Student: The target is U6 snRNA-associated Sm-like protein LSm3.

Target sequence: MADEVEQQPTTNTVEEPLDLIRLSLDERIYVKMRNDRELRGRLHAYDQHLNMILGDVEETVTTVEIDEETYEELYKSTKRNIPMLFVRGDGVVLVAPPLRVG

Starting minibinder: SLRAEFYRVKREFRAVIDRAVDLRRSGEGSEAEIRRLEQLAHDMLFRIEERYWGPNYKGTGPAPLKNQ

A model of the two together, with the target as the first chain:
Amino acid sequence: MADEVEQQPTTNTVEEPLDLIRLSLDERIYVKMRNDRELRGRLHAYDQHLNMILGDVEETVTTVEIDEETYEELYKSTKRNIPMLFVRGDGVVLVAPPLRVG
Amino acid sequence: SLRAEFYRVKREFRAVIDRAVDLRRSGEGSEAEIRRLEQLAHDMLFRIEERYWGPNYKGTGPAPLKNQ
């Protein structure tokens, strides 16, 4: 009794995430994390769950403070450089290919 | 050295990923073989994580390499 029903290969029109990210191997990429962290770094390794090893990373952390006198939201960003960073895929929101900014 | 070992592992990792992607795009590989290659890439990644970040790493999310 077969049943391996012939489910068509449904994602044939769009490459799988592993396929798209492979093009960025050894290139710089952008990674948005769930905790208001953004990462830009060279992609050294990754898996299907978006666990990644990044090199020469620039991490930007954005925080919001409320001015107690004006009640305005103030956005502050802190950047740091991390030579080698392990990223757990469960915290990744977005991965983008390298940007052509120069 | 750690650097030389890392480059060797990167080359093996790339070969595994390339194989999995090629099988998927060509349609020649079974789903089981593709999943095995994906699992191998995952295992290689975490073997690197364990070696360079070590057993004392307890967090989730981004983690700098020890001694950075």

Tutor: All structures and binding outcomes here are predictions, with no measurements behind them.

Student: What do K10Y, F13I, A41F and G61Y do to predicted affinity? Binder K10 forms a salt bridge with target D26 and hydrogen-bonds to H44, F13 rests on target A45 and Y46, and the other two only graze the surface.

Tutor: They sharply reduce it, as modelled. No reliable binding pose emerges, and with four edits together, none can be singled out.

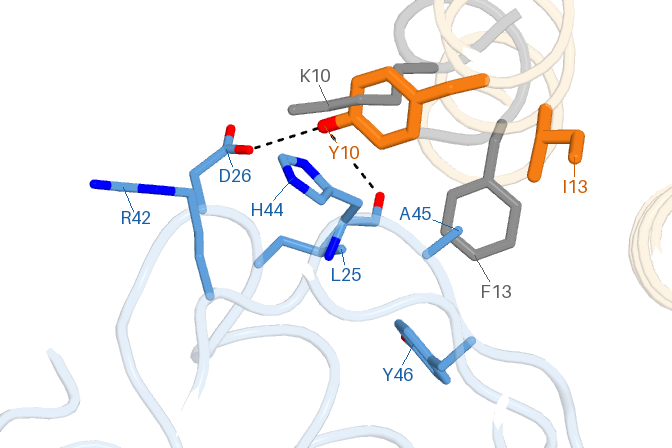
K10Y and F13I near target D26, H44, A45 and Y46, with old side chains gray, new ones orange and target residues blue. Only one of the repeated predictions is pictured each time, with dashes for its possible hydrogen bonds; a bond that most other predictions lack is treated as absent in the text.

Student: Is the Q39W, L45M, G59E and L65Y variant predicted to bind better or worse than the reference, our best design so far? L45 nestles among target Y46, I53 and F86, L65 pairs backbones with target M84, and Q39 and G59 are peripheral.

Tutor: Far worse, by prediction, with no dependable pose. Disturbing the hydrophobic packing of either leucine could be responsible.

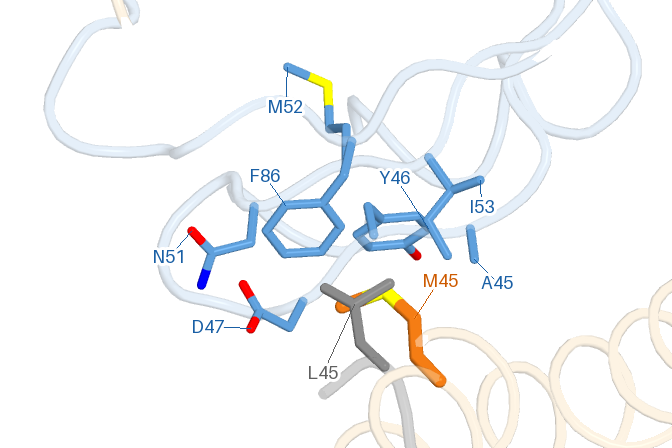
L45M among target Y46, N51, I53 and F86.

Student: Suppose I introduce F13Q alone, replacing the first-helix ring that lies on target A45 and Y46. What happens?

Tutor: Predicted binding drops steeply, and the binder's placement becomes uncertain. Flexible, polar glutamine probably covers that patch poorly.

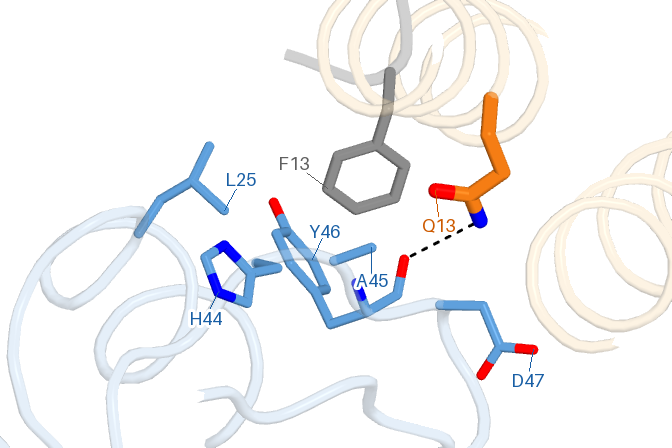
F13Q beside target A45 and Y46.

Student: How do K10Y, E38T, Y57E and P64M affect computed affinity? K10 pairs with target D26, E38 touches target L18, Y57 skims target R88, and P64 sits on target L85.

Tutor: They lower it greatly in the prediction, leaving no trustworthy pose. K10Y is a suspect, having also appeared in the first round.

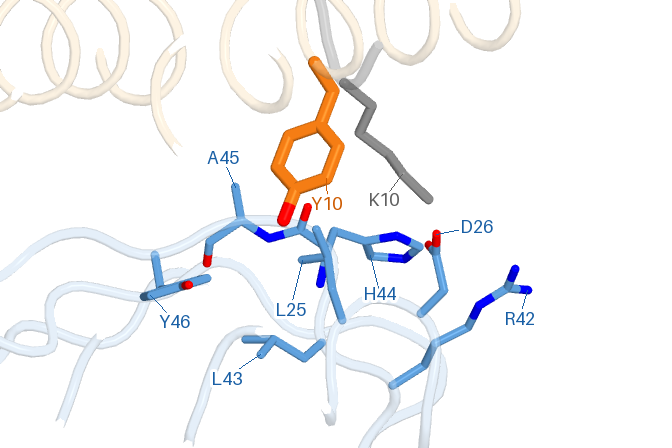
K10Y overlaid on the reference pose, near target D26, R42 and H44.

Student: Is D18E better or worse than the reference? D18, on the first helix, forms a salt bridge with target R22.

Tutor: It is predicted to be worse. E18 hardly meets R22, and the binder also loses the R24 bridge to target D19 and the L65 contacts with target M84. The charge is unchanged, so the extra methylene probably misplaces the carboxylate.

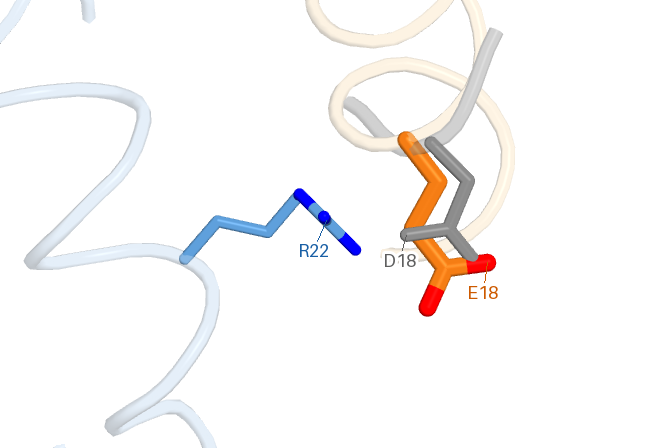
D18E beside target R22.

Student: What happens with P64H, where the binder's tail lies against target L85?

Tutor: Modelled binding stays about level. H64 only brushes target L85 and F86, and the tail's backbone hydrogen bonds to target M84 and F86 disappear. That exact tail arrangement seems dispensable.

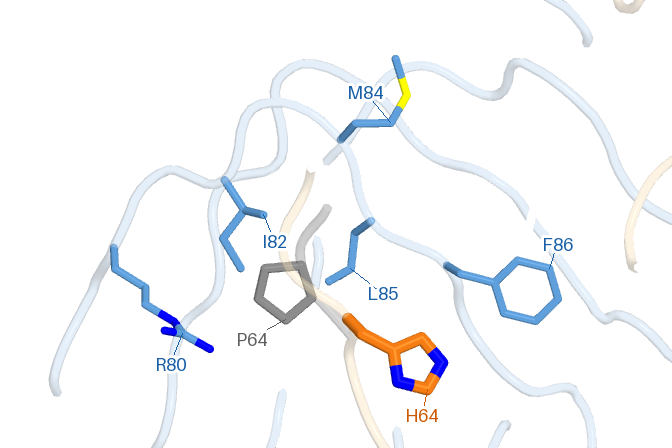
P64H near target M84, L85 and F86.

Student: What do R25E, L45M, A63R and L65R do? R25 grazes target D19, L45 lies between target Y46 and F86, and A63 and L65 pair with the backbone of target F86 and M84.

Tutor: They cut expected affinity heavily, and no pose is convincing. Both variants combining L45M with an edit at L65 fare badly, though neither separates the two.

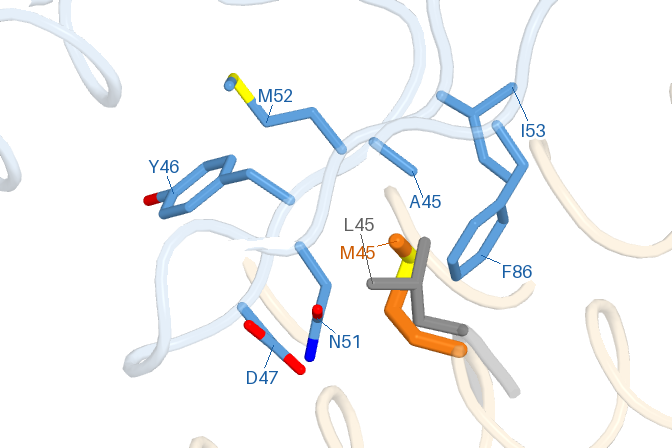
L45M surrounded by target Y46, D47, I53 and F86.

Student: Is the variant with K10R, F13D, E38D and P64I expected to bind better or worse? The old residues touch target D26, Y46, L18 and L85, respectively.

Tutor: Much worse, as modelled, with no settled pose. Putting charged aspartate on the patch that F13 covers is a plausible cost.

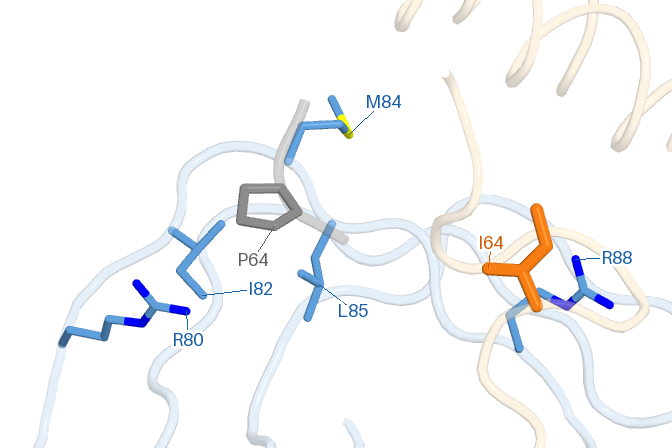
P64I overlaid on the reference pose, near target M84 and L85.

Student: Suppose I make F13I, R24S, F46S and Q68Y. F13 covers target A45 and Y46, R24 bridges to target D19, F46 meets target N51 and F86, and Q68 touches target P83 and M84.

Tutor: Predicted binding hardly moves, so the starting design remains the reference. I13 just reaches target A45, S24 grazes target R22, and S46 and Y68 have no steady partner, while binder H42 gains target H49. The contacts don't explain why so many losses are tolerated.

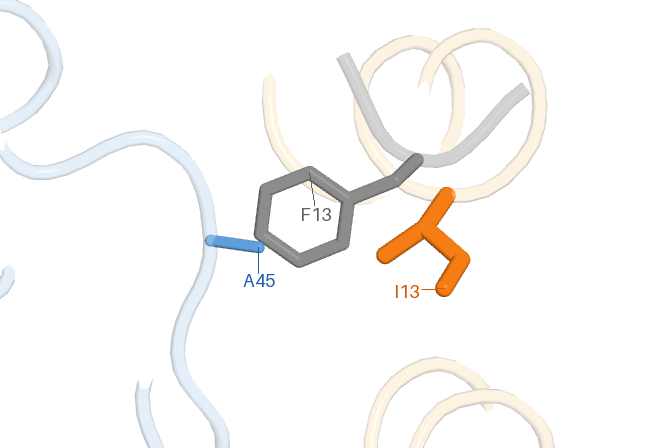
F13I beside target A45, with the old binder overlaid on the new pose.

Student: What does K10Y do by itself? The lysine engages target D26 and H44, but sits near the like charge of target R42.

Tutor: It greatly reduces computed affinity, and no reliable pose remains. Tyrosine cannot form the salt bridge, and its rigid bulk may fit poorly beside H44. This edit could suffice to explain both earlier rounds containing it.

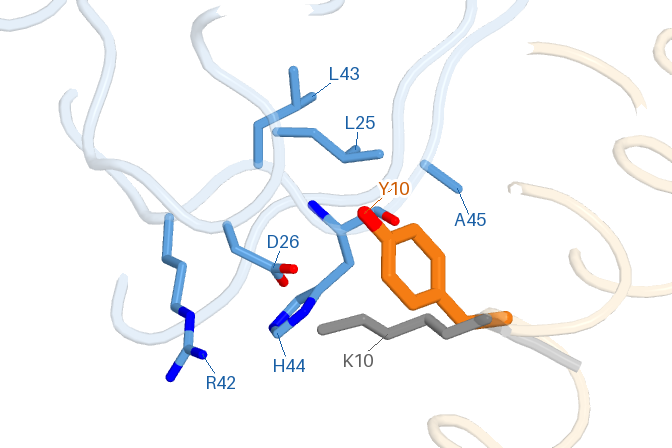
K10Y overlaid on the reference pose, beside target D26, R42 and H44.

Student: Is the F13W, R14S, D18T and R25M variant better or worse? Along the first helix, these positions meet target Y46, D26, R22 and, faintly, D19.

Tutor: Far worse in the prediction, without a credible pose. Removing the R14 and D18 salt bridges while enlarging the ring at 13 may unseat the helix.

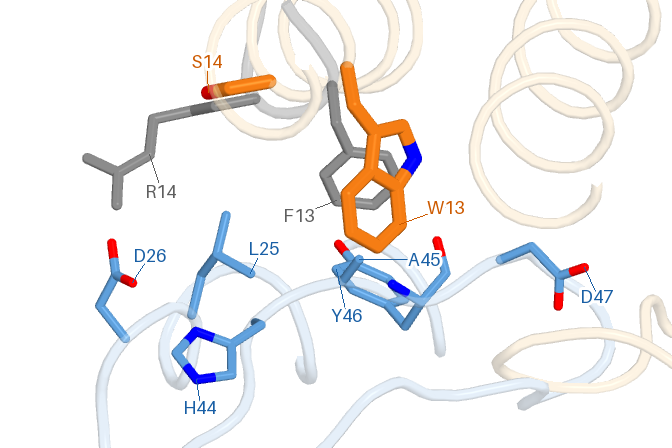
F13W and R14S overlaid on the reference pose, near target L25, D26 and Y46.

Student: What happens with Q68W? This terminal glutamine lies against target P83 and M84 and hydrogen-bonds to the M84 backbone.

Tutor: Predicted binding increases greatly, and this becomes the reference. W68 touches the same two residues without the hydrogen bond. Its broad indole may cover them better, although tyrosine finds no steady contact in the earlier combination, so being aromatic may not suffice.

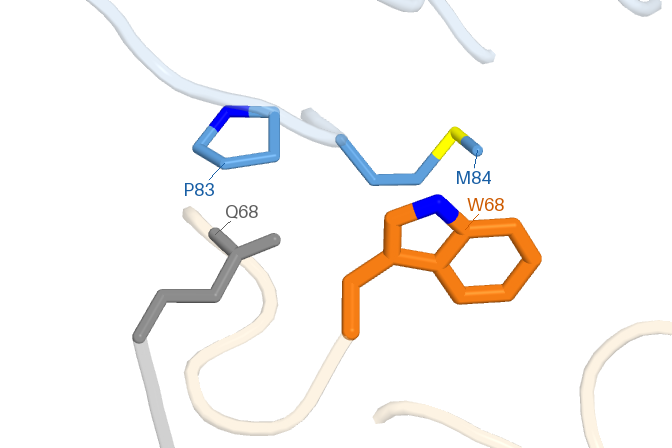
Q68W by target P83 and M84, with the old binder overlaid on the new pose.

Student: Keeping W68, what do K10L, I17M, F46M and K66F do? K10 engages target D26 and H44, I17 touches target L18, R22 and Y46, F46 meets target N51 and F86, and K66 has no regular partner.

Tutor: They raise predicted affinity, and all four join the reference. In a shifted pose, L10 rests on target H44, M17 on target Y46 and F66 on target M84, while M46 makes little contact. Binder E49 gains a salt bridge to target R88 and Y57 a hydrogen bond to the target F86 backbone, though R24 loses its bridge. Leucine may avoid repulsion from target R42 without tyrosine's bulk, but no edit can take sole credit.

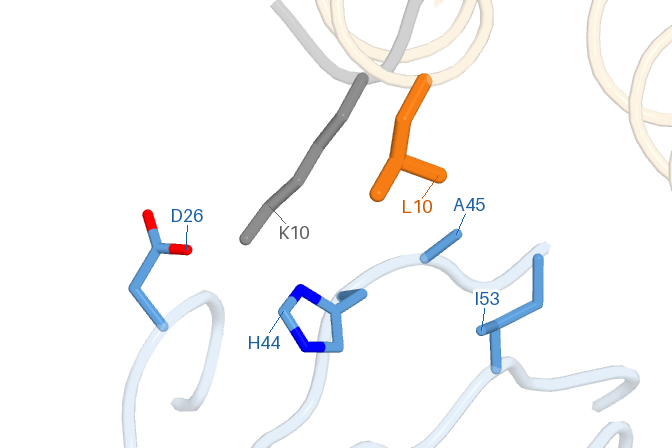
K10L near target D26, H44 and A45.

Student: Is the T60I variant predicted to bind better or worse? This loop threonine skims target R37, E59 and L85.

Tutor: Neither; the prediction is about the same, and T60 stays. I60 only brushes target R37, probably burying too little surface to matter.

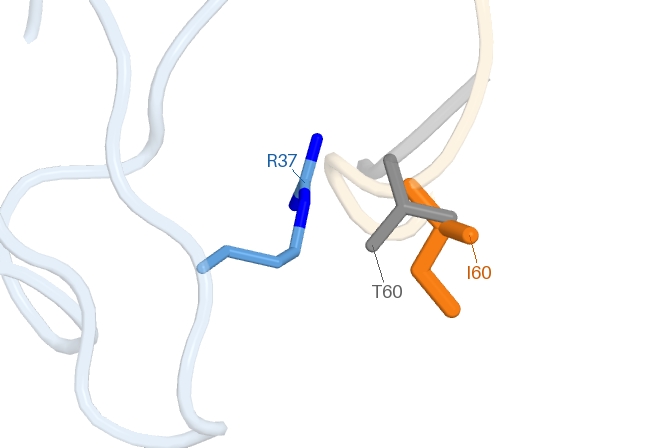
T60I beside target R37.

Student: Suppose I introduce R3E, R19E, W53I and T60P. W53, on the second helix, spans target I53, M84, L85 and F86, while the others make little or no contact.

Tutor: Expected binding falls sharply. The pose shifts, the new isoleucine reaches only target F86, and binder Y57 loses its hold on that residue. E3, E19 and P60 make no lasting contact. Lost packing, added negative charge or a stiffer loop could each contribute.

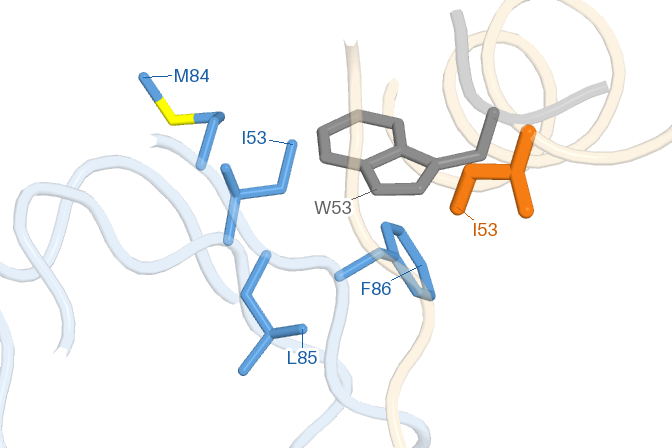
Binder W53I facing target I53, M84, L85 and F86.

Student: How do V21I, R24K, E38K and E49W change predicted affinity? V21 touches target R22, R24 is now unpaired, E38 grazes target Q48, and E49 meets target F86 and bridges to R88.

Tutor: They reduce it, as modelled. I21 keeps target R22, and K24 and K38 form salt bridges with target D19 and E15. W49 lies against F86 and R88 without the charge pairing, and binder Y57 stops packing against F86. Those losses may outweigh the new bridges.

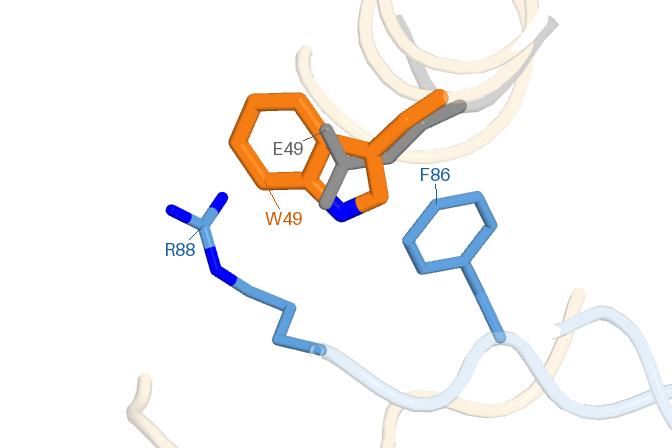
E49W beside target F86 and R88.

Student: Would F6I, L10Y, R25P and Y57G be better or worse? F6 covers target I53 and M84, L10 touches target H44, R25 sits near target R22, and Y57 hydrogen-bonds to target F86 and R88.

Tutor: Far worse, computationally, with no secure pose. Tyrosine at 10 is already unfavorable in the starting design, proline may disrupt the helix, and glycine removes a contacting ring.

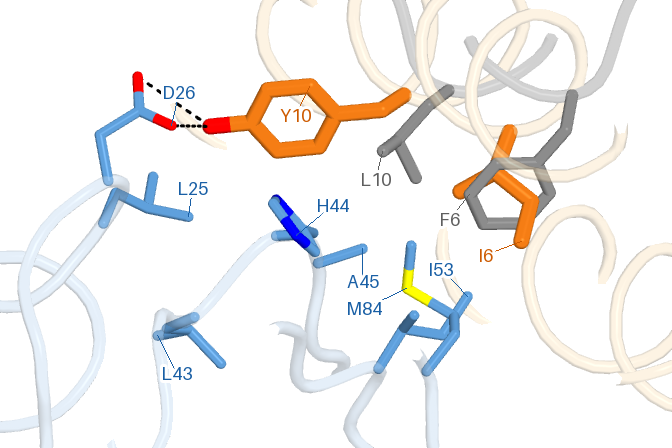
L10Y and F6I near target H44, I53 and M84.

Student: What happens with F13H, E49F, W53K and G59K? F13 rests on target A45, E49 pairs with target R88, W53 covers the patch around target F86, and G59 only skims the surface.

Tutor: Predicted binding stays roughly put, and the reference stands. H13 keeps A45 and adds a hydrogen bond to the target Y46 backbone, F49 meets F86, and neither lysine has a steady partner. That bond, with new packing by binder I48 and P62, may offset the losses. Apparently W53 is replaceable in some settings.

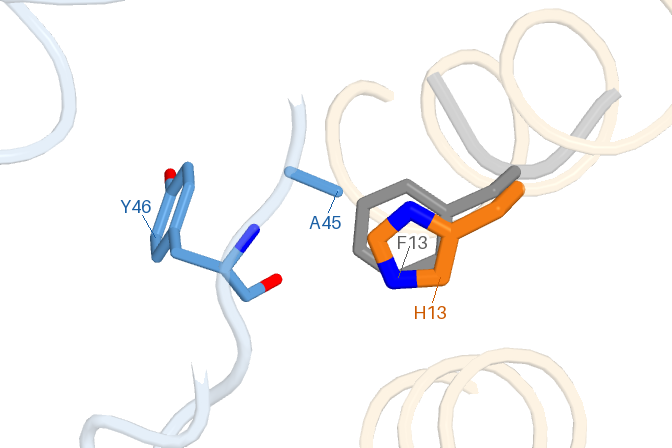
F13H beside target A45 and Y46.

Student: What do R14Q, E38L, H42F and G61A do? R14 bridges to target D26, H42 hydrogen-bonds to target D47 and touches H49, and E38 and G61 make only glancing contact.

Tutor: They strongly reduce computed affinity, leaving the pose unresolved. Glutamine lacks the charge and phenylalanine the hydrogen-bonding group, so two target aspartates probably lose their partners.

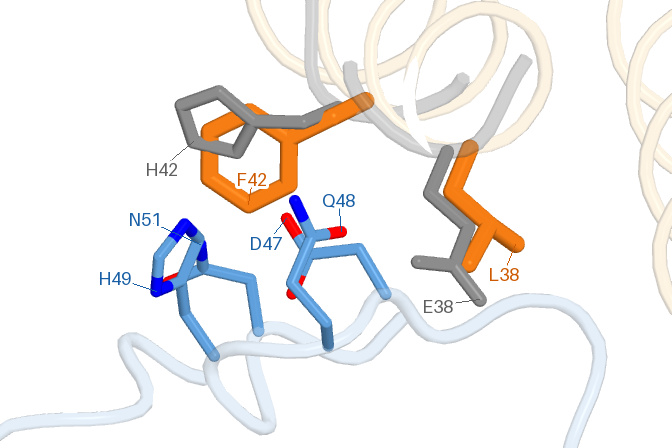
H42F and E38L overlaid on the reference pose, near target D47, Q48 and H49.

Student: Which design ranks highest overall?

Tutor: The one carrying Q68W, K10L, I17M, F46M and K66F, which is predicted to bind far better than the start.

Final sequence: SLRAEFYRVLREFRAVMDRAVDLRRSGEGSEAEIRRLEQLAHDMLMRIEERYWGPNYKGTGPAPLFNW

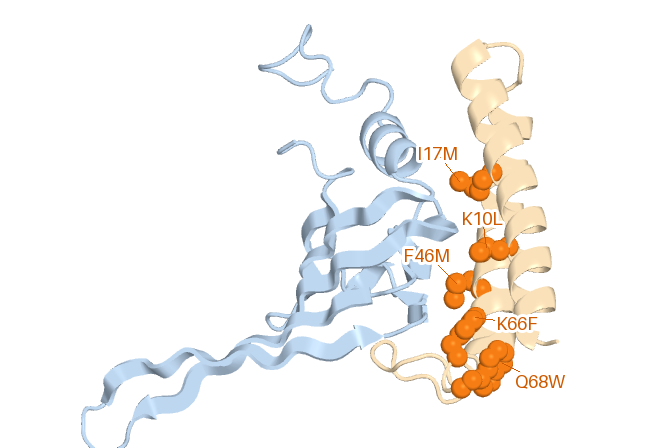
The final complex, with the target pale blue, the binder pale orange and side chains differing from the start as orange spheres.

Student: So what does this target want from a binder?

Tutor: The predictions favor hydrophobic cover over target Y46, I53, M84 and F86, supplied by binder F6, Y7, M17, L45, W53 and F66. Around it sit polar pairs: binder R14 with target D26, binder H42 with target D47, and binder E49 with target R88, plus binder Y57 bonding to the target backbone. Most of these are tested only in groups, if at all. Tryptophan at 68 gives the one isolated gain, although it is not among the final pose's steady contacts.

They also favor leucine at 10 within its group of edits, aspartate over glutamate at 18, and phenylalanine at 13, where isoleucine and histidine are tolerated in some combinations. They argue against tyrosine at 10, glutamine at 13, and stripping the partners of target D26 and D47 together.